Q: The target is a cation transporter from Spirochaetota, possibly just one domain: MKRVYVNISGMSCQGCMNIVKNTLMKVEGVVDVEVELVPGSAKIICDENVKSAQLVSSINENTSYKASLQKEEDVLEEELKE

The starting antibody Fv is: VH: QVQLQESGPGLVKPSETLSLTCTVSGGSSSRSYRNYGWIRQPPGKGLEWIGSIFYSGTTYYNPSLKSRVTISVDTSKNQFSLKMNSMTAADTAVYYCARVYVYIEYYPGPTVYVFIAYWGQGTLVTVSS VL: QSALTQPPSVSGAPGQRVAISCTGSSANIGAGNYVHWYQQLPRTAPKLLIYGNDTRLSGVPDRFSGSQSGTSASLVITGLQPEDEADYFCQSRDSSTKAEVFGTGTKVTVL

In silico complex, binder last:
Amino acid sequence: MKRVYVNISGMSCQGCMNIVKNTLMKVEGVVDVEVELVPGSAKIICDENVKSAQLVSSINENTSYKASLQKEEDVLEEELKE
Amino acid sequence: QVQLQESGPGLVKPSETLSLTCTVSGGSSSRSYRNYGWIRQPPGKGLEWIGSIFYSGTTYYNPSLKSRVTISVDTSKNQFSLKMNSMTAADTAVYYCARVYVYIEYYPGPTVYVFIAYWGQGTLVTVSS
Amino acid sequence: QSALTQPPSVSGAPGQRVAISCTGSSANIGAGNYVHWYQQLPRTAPKLLIYGNDTRLSGVPDRFSGSQSGTSASLVITGLQPEDEADYFCQSRDSSTKAEVFGTGTKVTVL
């Protein structure tokens, strides 16, 4: 598993956050998504084989918001144990 | 639990090439998208990073060793390897294979950071005639 | 930079506090690059203790703590135990060479 951090501009409300979350969850290999309205970001937990650029393009192509990659990191195996 | 085991010759002649293989076990055979590395430790001395290989095939080498080191991965066998040319007595060390953790910051451009999550048991390689 | 500087040894009695410094430069620790810490018990492979300056790996006792300031980092062991006798190594990325570098190592002796 890896965790991908994206910056997202244009979100203003809870409905915006749900749209982003639902869009990202449709990408094959995405396991979990946390969206934050301030500063405007998402944390995505996904399989290592998911292309991080695909996460960005799924937002940019399927919503009115703009996303960019911030950082990503491997998830420690002990963090994956419930 | 992930396990790492080094294999290869314990004795190498001066000027010859070291070839080591690391076998990854512990139920990870379906996960070919992991990152690995090699570290060495001369007897009674400190640790030296040799290099890392990412699941993409991208390699990062210690600049002091880069001219004579090759790291490769065989995802179908859950193995990765180290090849080091032109061995000398100064290369006598315990060689560790490792699973590494990668951290990437994208701004202003991608920068890759590595630390060692899991270490193998180590294998002593002696360079002697 | 080929290595981060650590004191060769530190010592303390059981229950005491010891600190291990890890000194780098503006190209590594001073560039904001994370510091990681490894423990190597006698005749064993190293193991990860602390990553990202201050985050303990699960199962590492809370008497181990890490910090970073300026061009240096520190590993502190409080309540020193006999089993803490080991070599300790720091690690960071050197941004100028684009290489991972280890510290010179510190032997902790429990008196």
């Amino acid at each position: 598993m890896k965790r991908v951090y994206v910056n997202i501009s244009g979100m203003s409300c809870q409905g915006c956050m749900n749209i982003v979350k639902n869009t990202l969850m449709k990408v094959e290999g995405v396991v979990d998504v946390e969206v934050e309205l301030v500063p405007g970001s998402a944390k995505i937990i996904c399989d290592e084989n998911v292309k991080s650029a695909q996460l960005v393009s799924s937002i940019n192509e399927n919503t009115s918001y703009k996303a960019s990659l911030q950082k990503e990191e491997d998830v420690l195996e002990e963090e994956l144990k419930e | 639990q992930v396990q790492l085991q080094e294999s290869g010759p314990g004795l190498v002649k001066p000027s010859e090439t070291l070839s080591l293989t690391c076998t990854v076990s512990g139920g990870s055979s379906s996960r070919s998208y992991r990152n690995y590395g090699w570290i060495r430790q001369p007897p009674g001395k400190g640790l030296e990073w040799i290099g890392s290989i990412f699941y993409s095939g991208t390699t990062y080498y210690n600049p002091s060793l880069k001219s004579r080191v090759t790291i490769s991965v065989d995802t179908s066998k859950n193995q990765f390897s180290l090849k080091m040319n032109s061995m000398t007595a100064a290369d006598t060390a315990v060689y560790y294979c490792a699973r590494v953790y990668v951290y990437i910051e994208y701004y202003p451009g991608p920068t890759v950071y590595v630390f060692i999550a899991y270490w193998g048991q180590g294998t002593l390689v002696t360079v002697s005639s | 930079q080929s290595a981060l500087t650590q004191p060769p040894s530190v010592s303390g009695a059981p229950g005491q506090r010891v600190a291990i410094s890890c000194t780098g430069s503006s190209a590594n620790i001073g560039a904001g690059n994370y510091v990681h810490w490894y423990q190597q018990l006698p005749r064993t492979a190293p193991k990860l203790l602390i990553y990202g300056n201050d985050t303990r790996l699960s199962g590492v006792p809370d008497r181990f703590s890490g910090s970073q300031s300026g061009t240096s980092a520190s590993l502190v062991i409080t309540g020193l135990q006999p089993e803490d006798e080991a070599d300790y190594f720091c690690q960071s990325r050197d941004s100028s060479t684009k290489a991972e570098v280890f510290g010179t190592g510190t032997k902790v002796t429990v008196l």

Where do they meet?

A: Mainly along the target's strand from Leu69 to Asp74, which pairs with CDR-H3 through backbone hydrogen bonds. Loop residues Glu48, Asn49, Val75 and Leu76 also make contact. Antibody residues are marked VH or VL, all others are the target's, and each chain is numbered sequentially. Every structure and outcome here is computed, not measured.

Q: VH Tyr101 packs on Asp74, Val75 and Leu76, while VH Tyr118 has no steady contact. Assess whether VH Tyr101→Arg with VH Tyr118→Lys damages binding.

A: It does; predicted binding suffers. The arginine forms salt bridges with Glu73, Asp74 and Glu79 but sits near the like-charged Arg3, and the lysine stays unengaged. The pose shifts and VL Tyr51 loses Leu76, which may outweigh the new charge pairs.

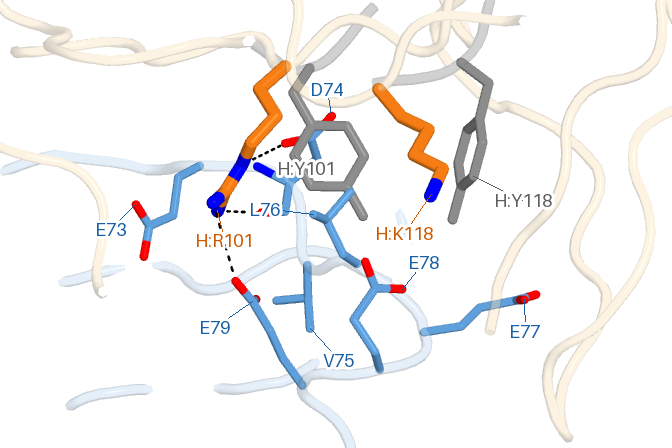
VH Tyr101→Arg and VH Tyr118→Lys with Glu73 to Glu79, showing old side chains gray, new ones orange and target residues blue. Throughout, dashed lines are the polar contacts of just the one model drawn; the text counts only contacts that most of the models share.

Q: VH Ile104 packs on Glu72 and shares a backbone hydrogen bond with it. Does VH Ile104→Phe with VH Tyr101→Arg reduce binding?

A: Yes, the prediction is weaker. Phenylalanine keeps both contacts, but the pose shifts and VL Tyr51 loses Leu76 again, suggesting the arginine is responsible.

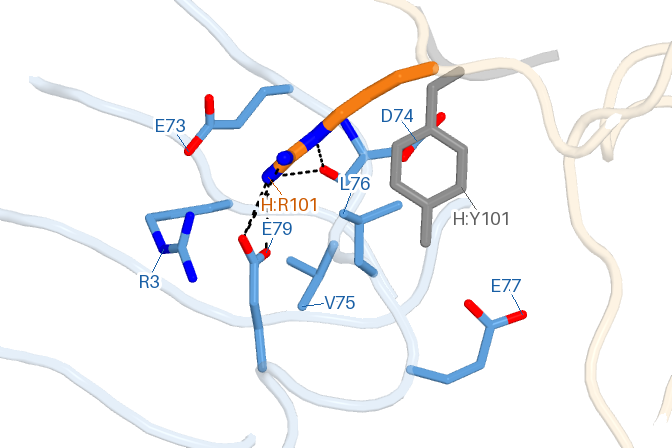
VH Tyr101→Arg with Arg3, Asp74, Leu76 and Glu79.

Q: I'm considering VH Tyr101→Pro with VH Ile104→Arg, at those same contacts. Better or worse than the best design so far?

A: Far worse, with no reliable complex predicted. Proline may distort the pairing strand, though either mutation could be at fault.

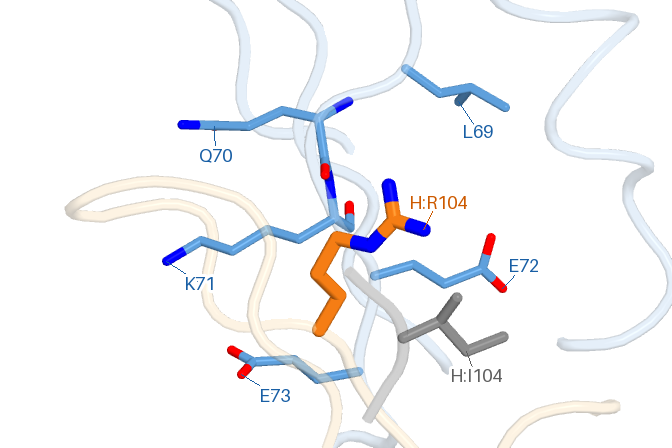
VH Ile104→Arg laid onto the earlier pose, with Leu69 to Glu73.

Q: Assess VH Ile104→Ala, against Glu72, with VL Ser58→His, where there is no steady contact.

A: Predicted binding suffers badly, and no dependable pose emerges. Alanine offers little to pack against Glu72, but the histidine may also contribute.

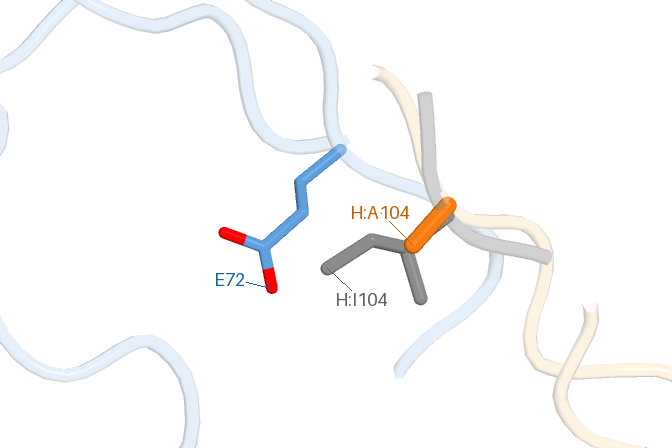
VH Ile104→Ala with Glu72.

Q: VH Tyr106 lies across Leu69 to Glu72, hydrogen-bonding to Glu72 and the Gln70 backbone. Does VH Tyr106→His with VH Tyr118→Arg, away from the contacts, reduce binding?

A: Yes, sharply in the prediction, which finds no convincing pose. Histidine probably cannot reproduce tyrosine's coverage and reach, though its effect isn't isolated.

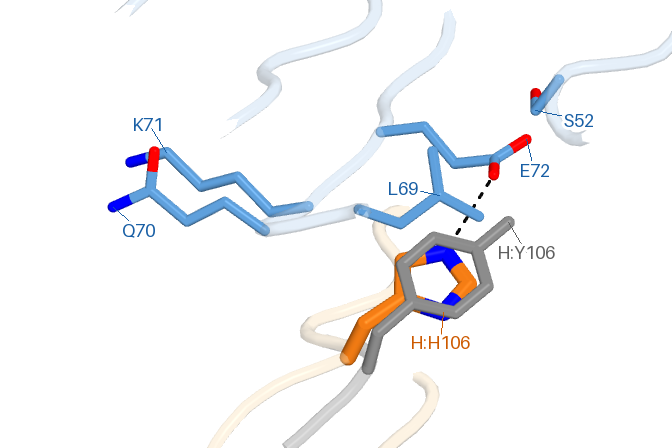
VH Tyr106→His with Ser52 and Leu69 to Glu72.

Q: VH Tyr103 packs on Lys71 and Glu73, and VH Glu105 grazes Gln70 and Lys71. Would VH Tyr103→Asp with VH Glu105→Gln be worth ordering?

A: Predicted binding drops steeply. Aspartate forms a salt bridge with Lys71 but sits near Glu73, so repulsion and lost packing likely dominate. The glutamine remains peripheral.

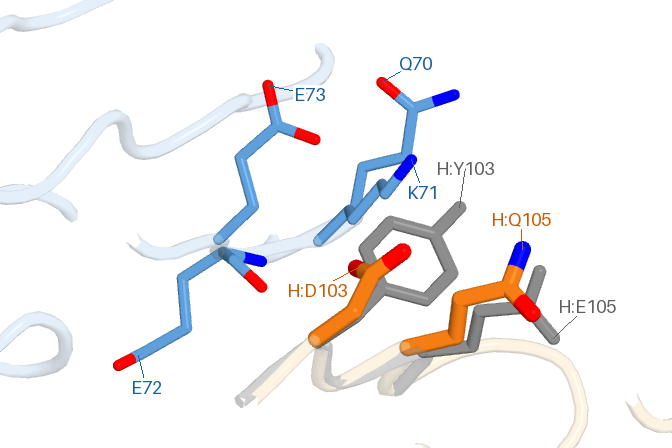
VH Tyr103→Asp and VH Glu105→Gln with Gln70 to Glu73.

Q: Assess whether replacing the tyrosines on Leu76 and Lys71, through VH Tyr101→Trp and VH Tyr103→Asn, damages binding.

A: It does, severely, with no trustworthy pose predicted. Tryptophan may be too bulky, or asparagine too small and polar for packing.

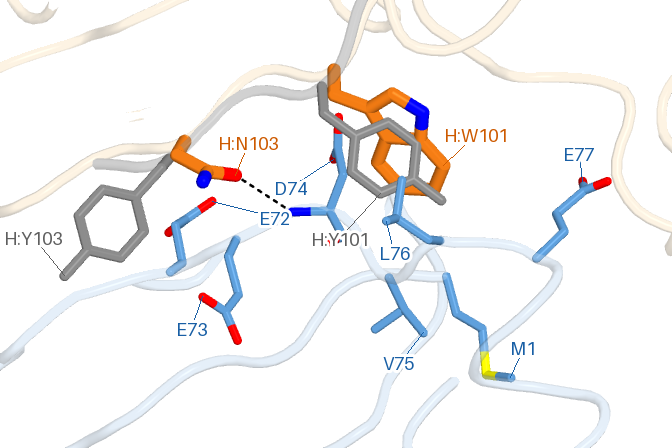
VH Tyr101→Trp and VH Tyr103→Asn with Met1 and Glu72 to Glu77.

Q: VH Val102 hydrogen-bonds to Asp74 through its backbone. Does VH Val102→Leu with VH Glu105→Asp, at the edge of Lys71, reduce binding?

A: Yes, predicted binding falls, although the unchanged contacts don't explain why.

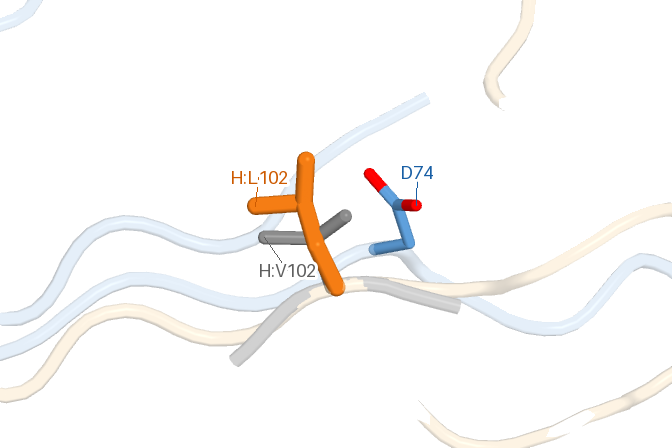
VH Val102→Leu with Asp74.

Q: VH Tyr33 in CDR-H1 packs on Glu48 and Asn49. How does VH Tyr33→Leu compare, paired with VH Tyr118→Pro outside the interface?

A: Better; predicted binding improves, and both carry forward. Leucine keeps Glu48, VH Tyr55 now packs there too, and the VH Ser28 backbone bonds to Glu77. The smaller side chain may let the loops settle closer, but the proline could matter despite making no steady contact.

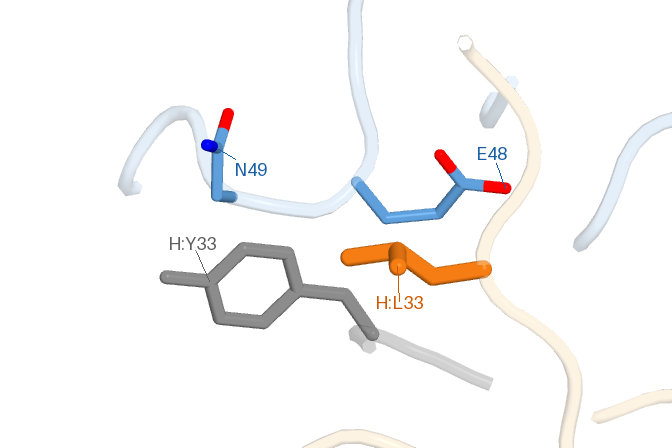
VH Tyr33→Leu with Glu48 and Asn49.

Q: Assess VH Tyr103→Ile, against Lys71 and Glu73, with VL Ser58→Ala, which now grazes Glu78.

A: Predicted binding improves, so both join the best design so far. Isoleucine packs on Lys71, as does VH Glu105, and the alanine's backbone bonds to Glu78. Isoleucine favors strands and can cover lysine's hydrocarbon stem, which may explain the contrast with aspartate and asparagine. Neither mutation earns sole credit.

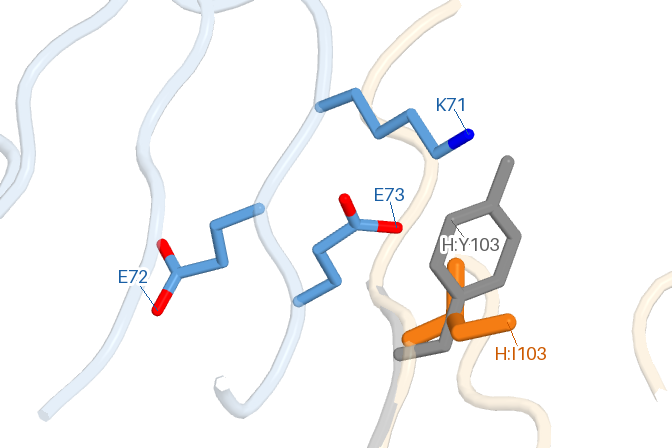
VH Tyr103→Ile with Lys71 to Glu73.

Q: VH Tyr101 now packs on Asp74 and Leu76 and bonds to the Glu77 backbone. VL Thr55 has no steady contact. Does VH Tyr101→Arg with VL Thr55→Glu reduce binding?

A: Yes, it is predicted to. Arginine pairs with Asp74 and Glu79 but drops the Glu77 bond, while the glutamate stays unengaged. The pose shifts again, pulling VH Leu33 off Glu48, so the salt bridges apparently come at the expense of fit.

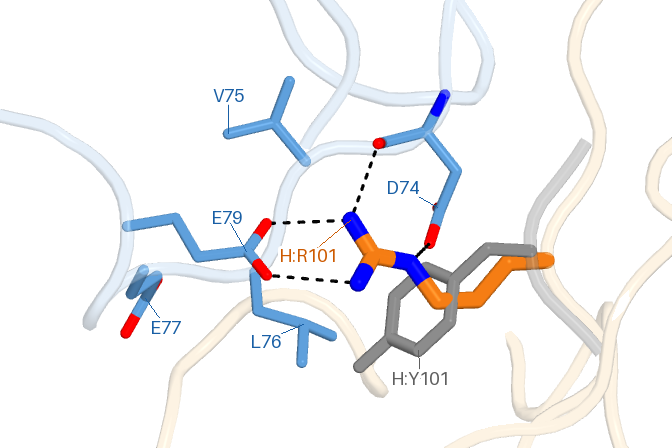
VH Tyr101→Arg with Asp74 to Glu77 and Glu79.

Q: VH Val100 only brushes Asp74. Is VH Val100→Met with VH Tyr101→Ile, at the same tyrosine, better or worse?

A: Much worse in the prediction. Methionine stays marginal, and isoleucine still packs on Asp74 and Leu76, but both position 101 and VH Ser28 lose their bonds to Glu77. Hydrophobic packing alone seems insufficient here.

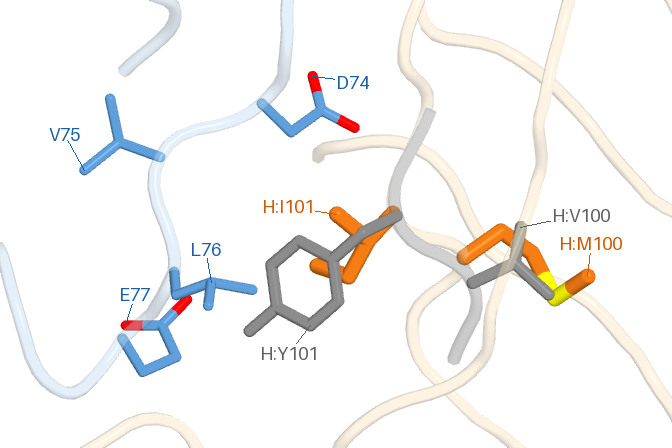
VH Tyr101→Ile and VH Val100→Met with Asp74 to Glu77.

Q: VH Asn35 and the VH Val102 backbone both hydrogen-bond to Asp74. Assess VH Asn35→Trp with VH Val102→Pro.

A: Predicted binding suffers heavily. Tryptophan makes no steady contact, and proline merely packs on Asp74. Proline has no backbone NH to donate, so broken strand pairing is a likely cause.

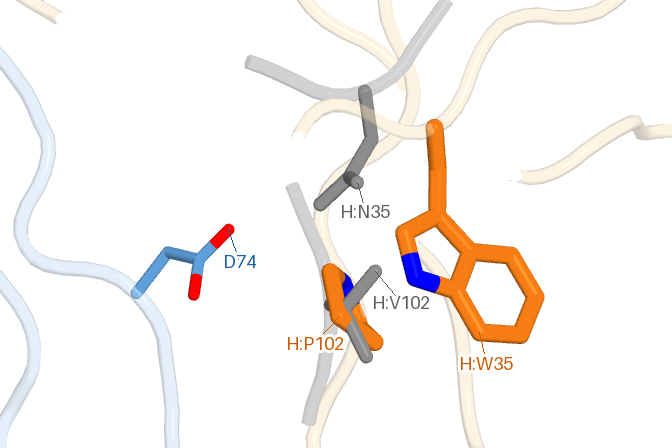
VH Val102→Pro and VH Asn35→Trp with Asp74.

Q: VH Leu33 and VH Tyr55 pack on Glu48, and the tyrosine bonds to its backbone. Does VH Leu33→Tyr with VH Tyr55→Leu reduce binding?

A: Yes, greatly, by prediction. Both new residues only skim this loop, and VH Ser28 loses Glu77. Which side chain sits where appears to matter, and leucine cannot supply tyrosine's hydroxyl.

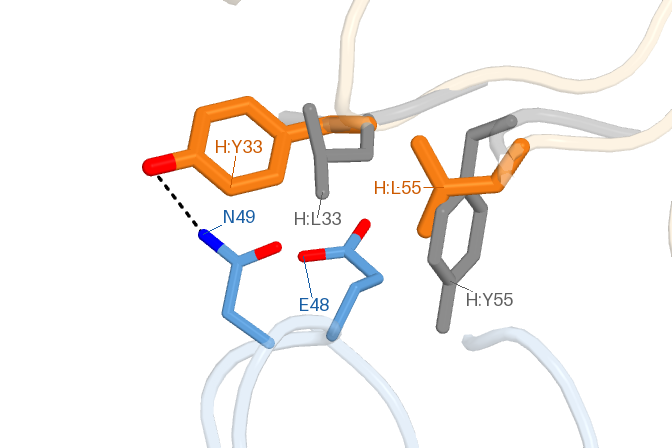
VH Leu33→Tyr and VH Tyr55→Leu with Glu48 and Asn49.

Q: I'm weighing VH Val100→Leu, at the fringe of Asp74, with VL Thr55→Glu, outside the contacts. Better or worse?

A: Better; predicted binding improves, and both are kept. Neither gains a contact, so the effect is probably indirect. The VH Val2 backbone bonds to Glu77 and VH Leu33 reaches Asn49, while VH Asn35 releases Asp74.

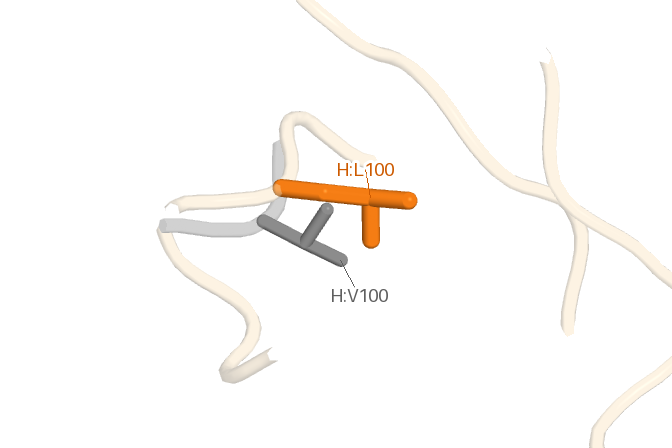
VH Val100→Leu, with no target residue close enough to draw.

Q: VH Ile104 and VH Tyr106 hold the strand from Leu69 to Glu72. Assess VH Ile104→Pro with VH Tyr106→Phe.

A: Predicted binding collapses, leaving no credible pose. Proline removes a backbone NH and phenylalanine a hydroxyl, and either loss could loosen the hold on Glu72.

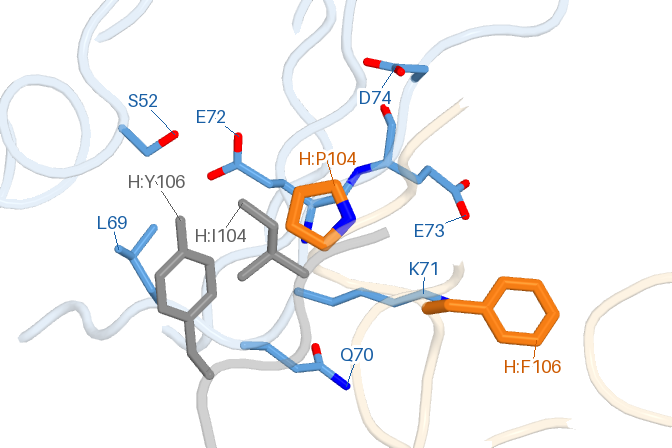
VH Tyr106→Phe and VH Ile104→Pro laid onto the earlier pose, with Ser52 and Leu69 to Asp74.

Q: Which design is best overall?

A: The one with VH Tyr33→Leu, VH Val100→Leu, VH Tyr103→Ile, VH Tyr118→Pro, VL Thr55→Glu and VL Ser58→Ala. It is predicted to bind far better than the start, with a confidently modelled interface: VH: QVQLQESGPGLVKPSETLSLTCTVSGGSSSRSLRNYGWIRQPPGKGLEWIGSIFYSGTTYYNPSLKSRVTISVDTSKNQFSLKMNSMTAADTAVYYCARLYVIIEYYPGPTVYVFIAPWGQGTLVTVSS VL: QSALTQPPSVSGAPGQRVAISCTGSSANIGAGNYVHWYQQLPRTAPKLLIYGNDERLAGVPDRFSGSQSGTSASLVITGLQPEDEADYFCQSRDSSTKAEVFGTGTKVTVL

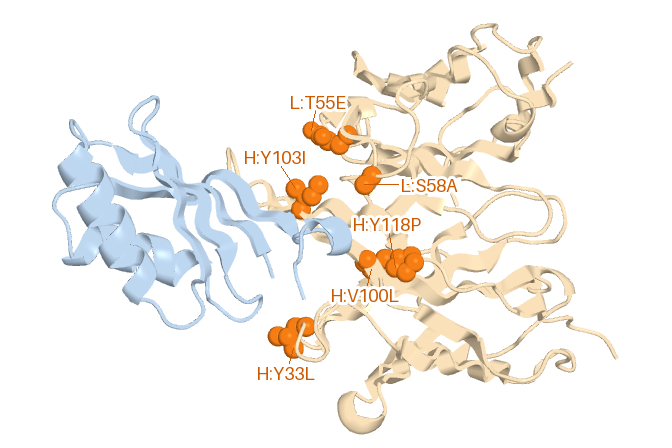
The final complex, with the target pale blue, the binder pale orange and changed side chains as orange spheres.

Q: What does this target want from a binder?

A: The predictions favor an intact CDR-H3 strand, with VH Val102, VH Ile104 and VH Tyr106 pairing backbones with Asp74, Glu72 and Gln70. They favor tyrosines that both pack and hydrogen-bond: VH Tyr101 at Leu76 and Glu77, VH Tyr106 at Glu72, and VH Tyr55 at Glu48. Aliphatic side chains appear to suit VH 33 against Glu48 and VH 103 against Lys71, with backbone bonds to Glu77 and Glu78 extending the interface.

They disfavor proline within the pairing strand, small polar residues at VH 103, and arginine at VH 101 despite its acidic surroundings. Mutations came in pairs throughout, so each individual preference remains an inference.